Q: A surface that mixes charges, nonpolar side chains and loop backbone poses a chemical problem: a binder has to fit its shape and compensate every polar group it takes away from water. Here that surface belongs to methylated-DNA--protein-cysteine methyltransferase, a DNA repair protein.

The target sequence is: MIVTTAAFGSHQLTLIASVNEHSSPKLVEVNWLLAGNSWHSSKSIPKLKKHYGLVDQSFTFIDKDSLSKSEPAQALLIDAIAQLEGYFKGERQGFDLPIDASLGTKFQQRVWQALQDIGYGETISYATLAKNVDNPKGFRAVANANGKNPFSIIVPCHRVIASDGKLGGYTGGLDKKEYLLALEGVRCKS

The starting design, a 64-residue minibinder, is: SHEDLSDEEKAEYLAVGRRLAERHPQEREQFEDLRRRIEAGDDPRAENHLAAFYRMARHILARE

Predicted structure:
């Protein structure tokens, strides 16, 4: 696993890409890095270790300015950072990045797949998301799966809001959700 | 819900955004780009970005 961090103004993200000799690399995490935190404190690291059978030495941190385009996983991280830069500048509305969502349960993967169908500048309710994954009475389960999304921004869990137009929850903090929605031209009730 | 910013909203957002950029140098380039695009006019994406920048600025400045 190759790990990097990147800043976008006052926002920071941790990005993790898979390393494979025989297949193309994929993103396994894109997540908010809150001020004062290390990438080591990500709740995803223990889950990734268990899922892939990894140890601490399986994660190699490389500073974003030291990433090499000749190394496939590092090239993916360079491309992911460039696409995120475009998004934060308001120049890009969508992403073309390979992700590996296999860490999630089958249900979680269905929810995260359904999130990717929500367009830039659009929102849906938790009830609508529950309907879209064929679990129309399970909006609490859908909200939980939404909050466990390992691919912040790229898989747009921030585009799911409460039926009354209020934000609901967001794992990275409601300030991040408000920021992303405002960037996309959406105003929500506080 | 998507709406254009009023002239009053633009003025407020630019004033608060400028205050953030003065106190946080890492935000200065982004703010100046937004300011120039807003002053040039007719750029809905710059308006959305300015609104996002303003919300971030209020959050950061409120903790100071």
């Amino acid at each position: 696993m190759i790990v990097t961090t990147a800043a976008f103004g006052s926002h920071q993200l941790t990005l993790i890409a898979s390393v494979n000799e025989h297949s193309s690399p994929k993103l396994v995490e894109v997540n908010w890095l809150l001020a004062g935190n290390s990438w080591h404190s990500s709740k995803s690291i223990p889950k990734l270790k268990k899922h892939y059978g990894l140890v601490d030495q399986s994660f190699t941190f490389i500073d974003k300015d030291s990433l090499s385009k000749s190394e496939p996983a590092q090239a993916l991280l360079i491309d992911a950072i460039a696409q995120l830069e475009g998004y934060f500048k308001g120049e890009r509305q969508g992403f073309d990045l390979p992700i590996d969502a296999s860490l999630g349960t089958k249900f979680q993967q269905r929810v995260w797949q359904a999130l990717q169908d929500i367009g830039y500048g659009e929102t849906i309710s938790y009830a609508t998301l529950a309907k879209n994954v064929d679990n129309p009475k399970g909006f609490r389960a859908v909200a939980n799966a939404n909050g466990k999304n390992p691919f912040s921004i790229i898989v747009p869990c921030h585009r799911v809001i409460a039926s009354d137009g209020k934000l609901g929850g967001y794992t990275g903090g409601l300030d991040k959700k408000e920021y992303l929605l405002a960037l996309e031209g959406v105003r929500c009730k506080s | 819900s998507h709406e254009d910013l009023s002239d009053e909203e633009k003025a407020e957002y630019l004033a608060v955004g400028r205050r953030l950029a003065e106190r946080h140098p890492q935000e200065r380039e982004q703010f100046e780009d937004l300011r120039r695009r807003i002053e040039a006019g007719d750029d809905p994406r710059a308006e959305n970005h300015l609104a996002a920048f303003y919300r971030m600025a209020r959050h950061i400045l409120a903790r100071e």

What do the comparisons rest on?

A: Every verdict on binding comes from assessing a predicted interface, so structures and outcomes alike are computed rather than measured. Each trial makes one substitution in the parent, the best design so far.

Q: Take Q26→F, in the binder's second helix. The starting design has no reliable placement on the target, so the glutamine's contacts are unknown. Does this variant bind less well than the parent?

A: Yes, it is predicted to bind less well. Its placement is also uncertain, so no contacts explain the decline.

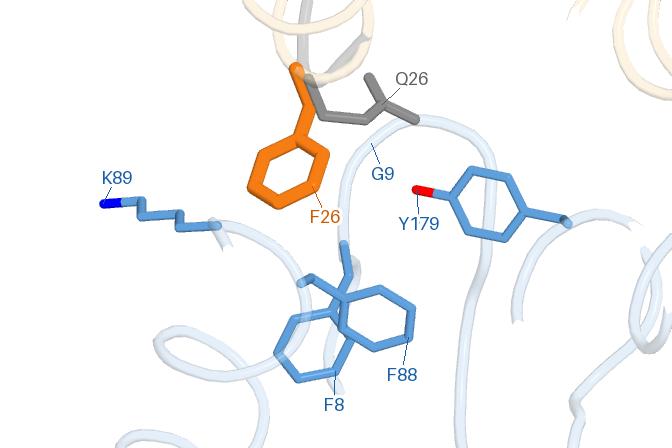
Q26→F near target F8, G9, F88, K89 and Y179, with the old binder laid onto the new pose, the old side chain gray, the new one orange and target residues blue. Dashes in these pictures mark polar contacts in a single prediction; a bond that most other predictions lack is treated as absent in the text.

Q: S1→Y changes the binder's first residue, which likewise has no known partner. Is it worth synthesizing if my goal is tighter binding?

A: No, it is expected to bind worse. The complex remains unsettled, and the cause is unclear.

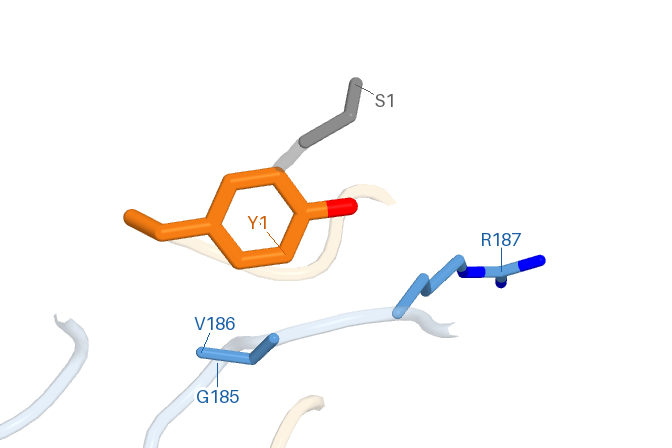
S1→Y near target G185, V186 and R187, with the old binder laid onto the new pose.

Q: E9→Q removes a charge from the binder's first helix, again with no contacts to go on. Should it be considered a gain-of-binding variant?

A: No, it is predicted to lose binding. Neither version docks convincingly enough to show why.

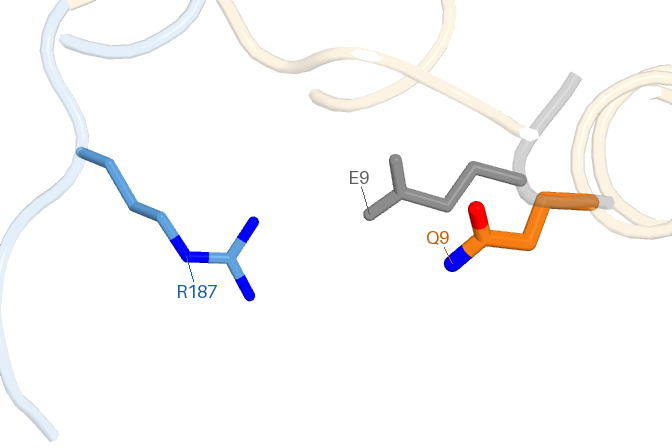
E9→Q beside target R187.

Q: E3→I replaces a glutamate in the binder's opening loop whose contacts are also undefined. Is it an upgrade?

A: Yes, a large predicted upgrade, and it becomes the parent. The binder now takes a definite position, with I3 resting against target A182, G185, V186 and R187. A branched hydrocarbon probably suits this patch because it covers nonpolar surface without the cost of burying a charge.

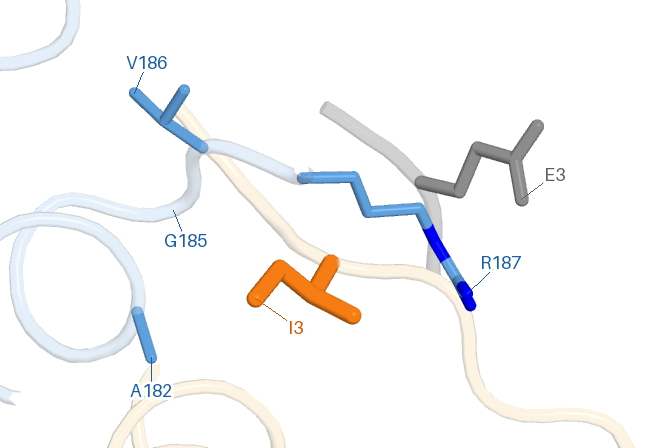
E3→I with target A182, G185, V186 and R187.

Q: Binder R45, in the third helix, lies against target G90 and hydrogen-bonds to its backbone. Is R45→D tolerated without loss of affinity?

A: No, predicted affinity falls sharply, and the binder's placement becomes uncertain. Aspartate is shorter and cannot donate a hydrogen bond to a backbone carbonyl. Its charge may also repel target E91.

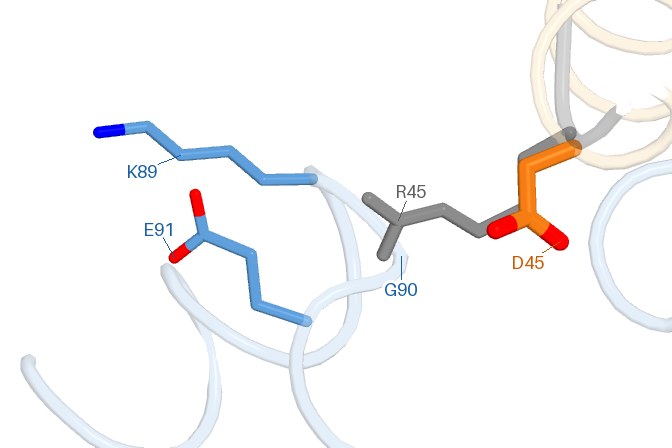
R45→D with target K89, G90 and E91.

Q: Binder L5, in the opening loop, only grazes target R187. Does L5→E bind less well than the parent?

A: Yes, far less well in the prediction, with no dependable docking. So slight a contact hardly explains the loss. Leucine may help hold the binder's own loop in shape.

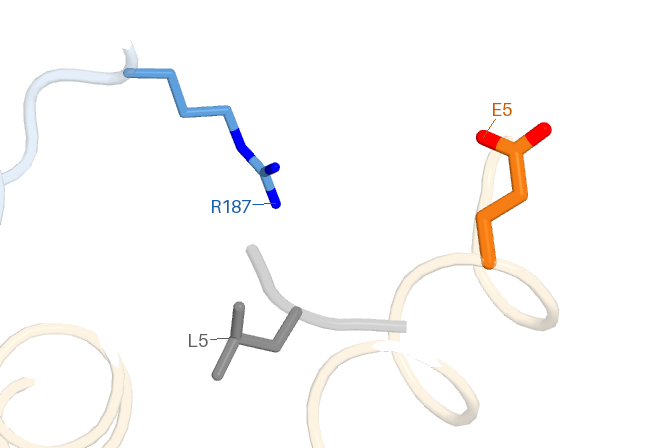
L5→E near target R187, with the variant laid onto the earlier design's pose.

Q: Binder R55, in the third helix, leans on target E178. Is R55→Y worth making for tighter binding?

A: Yes, likely worth it: predicted binding improves, and the substitution is carried forward. Y55 touches both E178 and A182 on the target, and binder R58 gains a salt bridge to E178. The benefit may come from the ring's broader packing, the new charge pair, or both.

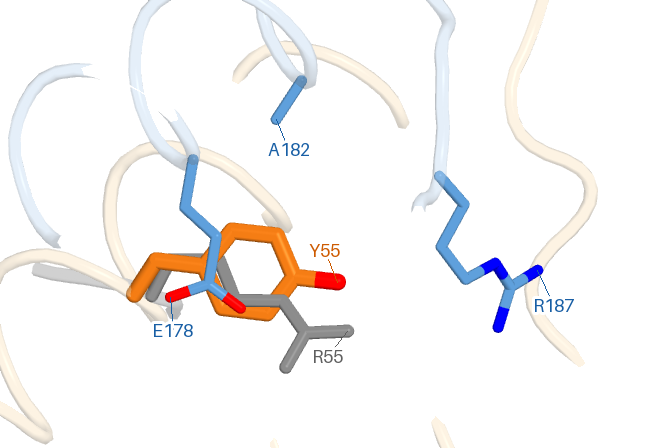
R55→Y with target E178, A182 and R187.

Q: Binder A52, on the same helix, nestles against target Y179, A182 and L183. Does A52→L count as a gain of binding?

A: No, it is a large predicted loss, and the complex is no longer well defined. Leucine matches the nonpolar chemistry, but there is probably too little room for it between the helices.

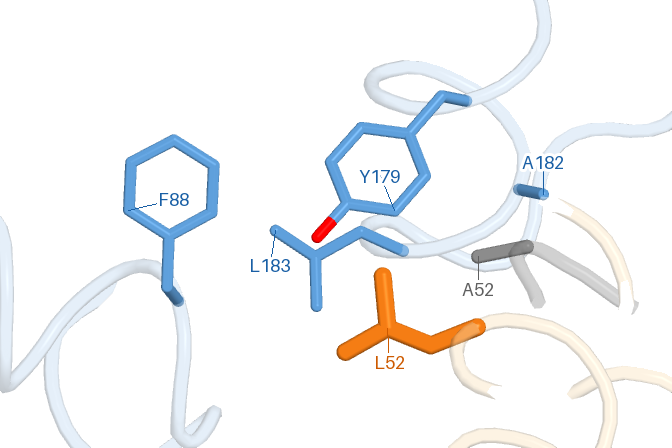
A52→L with target F88, Y179, A182 and L183.

Q: R58→G removes the binder's third-helix side chain that now pairs with target E178. Is it an upgrade?

A: No, it is modelled as a steep downgrade. G58 keeps no consistent contact with the target. The missing salt bridge is the likely cause, and glycine may also loosen the helix.

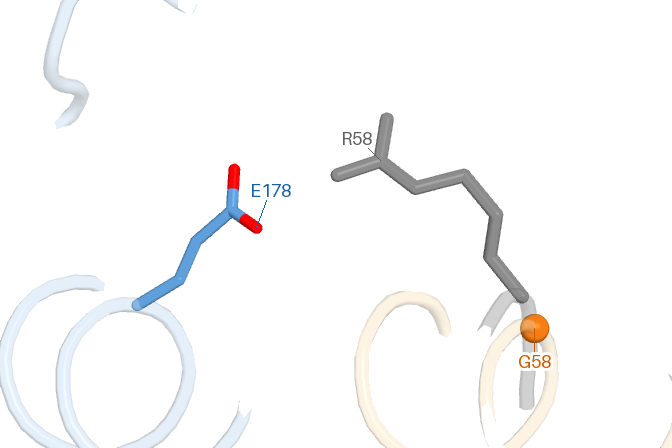
R58→G beside target E178.

Q: Back at binder A52, with its target neighbours Y179, A182 and L183, is A52→W tolerated?

A: No, much of the predicted affinity is lost, along with any reliable placement. Leucine and tryptophan both faring badly suggests that this position needs a small side chain to let the helices approach.

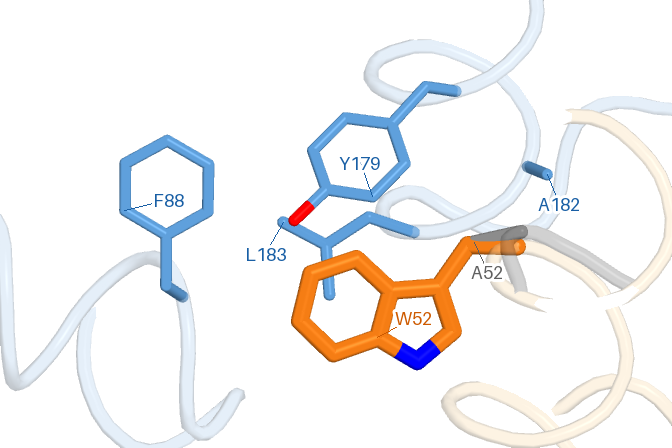
A52→W with target F88, Y179, A182 and L183.

Q: In the binder's loop, I3 covers target A182, G185, V186 and R187. Does I3→W bind less well than the parent?

A: Yes, computed binding is far weaker. Tryptophan still meets A182, G185 and R187, and even hydrogen-bonds to the A182 backbone, but it loses V186. The broad, flat ring probably fits less snugly than isoleucine, and an added hydrogen bond need not make up for poor shape.

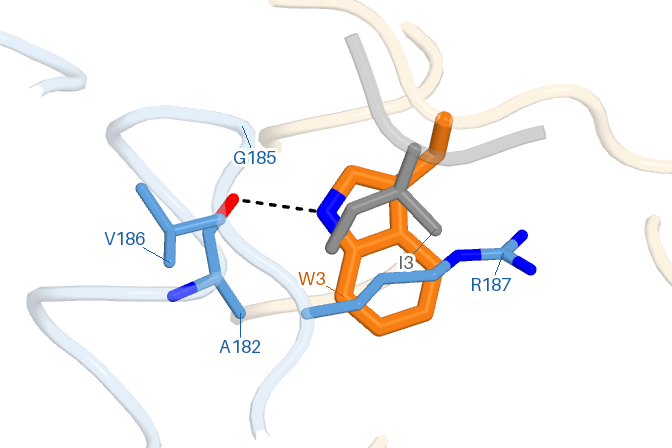
I3→W with target A182, G185, V186 and R187.

Q: Binder M56, in the third helix, sits against target S10, H11 and Y179. Would M56→H be worth synthesizing?

A: Yes, it is expected to bind better, and it becomes the parent. Histidine keeps those neighbours and adds a hydrogen bond to S10. Elsewhere, binder Q30 gains a hydrogen bond to S10, and binder N48 gains one to the backbone of target L183. A polar side chain seems to suit this partly polar spot, though those other bonds may contribute.

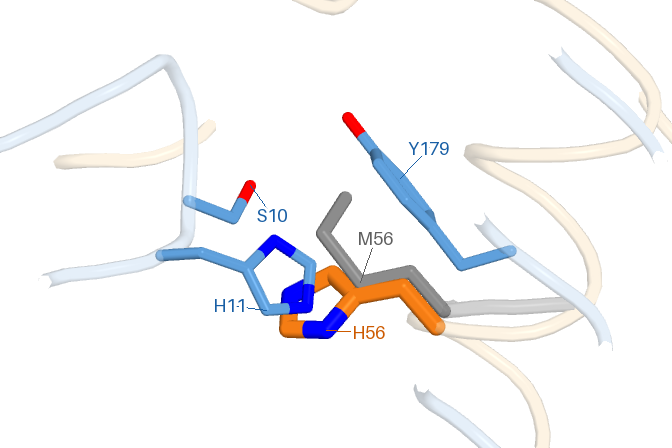
M56→H with target S10, H11 and Y179.

Q: In this parent, E9 on the binder's first helix forms a salt bridge with target R187. Should E9→H be considered a gain-of-binding variant?

A: No, it loses binding in the prediction. Histidine only brushes R187, probably because it lacks the negative charge. The earlier E9→Q result is consistent with that, although its geometry is uncertain.

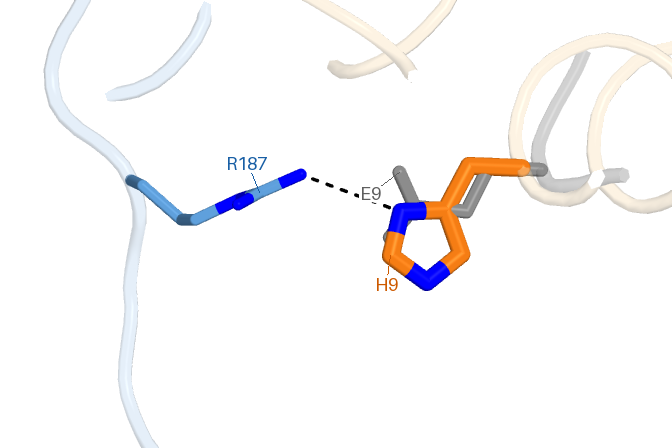
E9→H beside target R187.

Q: Binder H56 hydrogen-bonds to target S10 and lies against it, H11 and Y179. Is H56→T an upgrade?

A: No, more of a predicted sidegrade, so histidine stays. Threonine gives up S10 and Y179 but touches H11 and hydrogen-bonds to it. The position may reward a polar bond to this stretch of the target more than any particular partner.

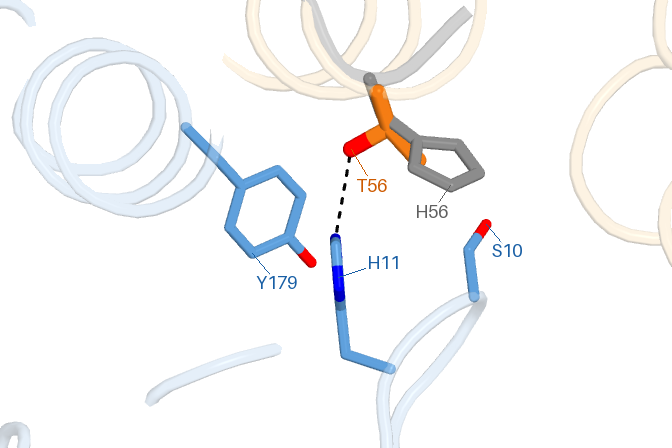
H56→T with target S10, H11 and Y179.

Q: R58→Y puts an aromatic ring in place of the binder arginine paired with target E178. Is it tolerated without loss of affinity?

A: No, modelled affinity drops a long way. Tyrosine finds no lasting contact with the target. Since both a large residue and glycine do poorly here, the positive charge at the end of a long side chain is probably what matters.

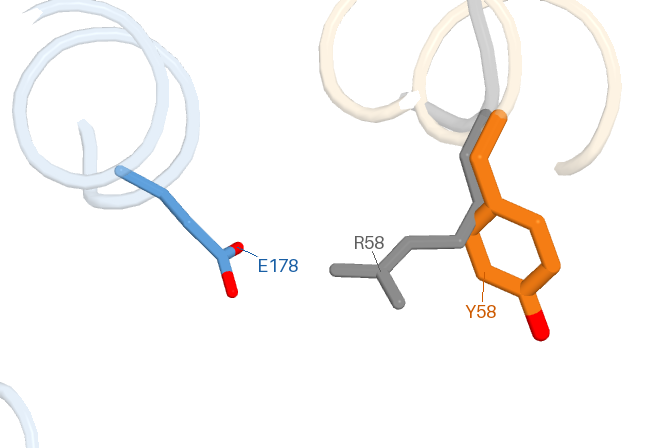
R58→Y beside target E178.

Q: Binder E27, in the second helix, hydrogen-bonds to target S10. Does E27→L bind less well than the parent?

A: Yes, it is predicted to bind much less well. Leucine touches S10, but its side chain cannot hydrogen-bond. Binder Q30 also loses its bond to S10, binder N48 its bond to the target L183 backbone, and binder R45 its packing against target G90. Such scattered losses suggest that E27 helps set the angle of the whole binder.

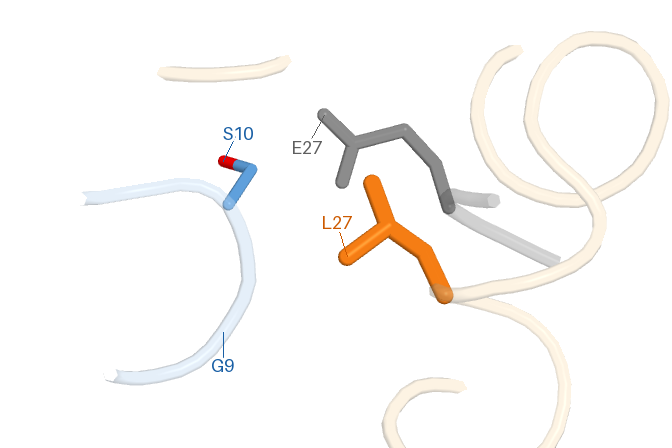
E27→L with target G9 and S10.

Q: Binder H2, in the opening loop, makes only glancing contact with target G185. Is H2→S worth synthesizing for tighter binding?

A: Probably not; predicted binding looks about the same, and the parent is kept. Serine skims G185 just as lightly, which suggests that neither side chain contributes much.

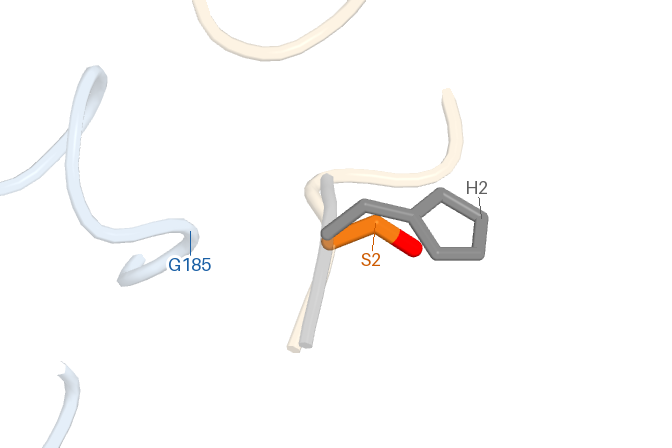
H2→S beside target G185.

Q: Which design comes out best overall?

A: The one carrying E3→I + R55→Y + M56→H. It has a confidently modelled interface and is predicted to bind far better than the starting design.

Its sequence is: SHIDLSDEEKAEYLAVGRRLAERHPQEREQFEDLRRRIEAGDDPRAENHLAAFYYHARHILARE

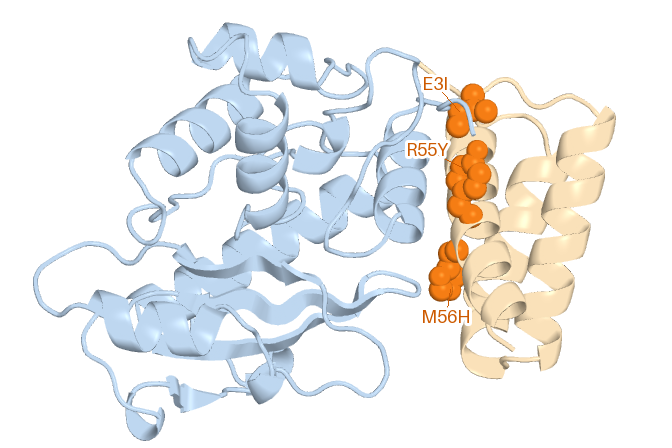
The whole final complex, with the target pale blue, the binder pale orange and the side chains changed by E3→I + R55→Y + M56→H as orange spheres.

Q: So what does this target want from a binder?

A: The predictions favor a compact, branched hydrophobe at binder position 3, against target A182 and the G185 to R187 loop. Along the binder's third helix, they favor a small alanine at 52 facing target Y179 and L183, a tyrosine at 55 over target E178 and A182, and a hydrogen-bonding histidine or threonine at 56 beside target S10 and H11.

Around that packing, they favor matched polar partners. Binder R58 pairs with target E178, binder E9 with target R187, binder R45 with the target G90 backbone, and binder E27 with target S10. Binder Q30 and N48 add hydrogen bonds, though no trial tests them directly.

The predictions argue against extra bulk at binder positions 3 and 52, acidic residues at 3, 5 and 45, and giving up the salt bridges at 9 and 58 or the hydrogen bond at 27. Added hydrophobic surface appears to help only where it fits and leaves those polar pairings intact.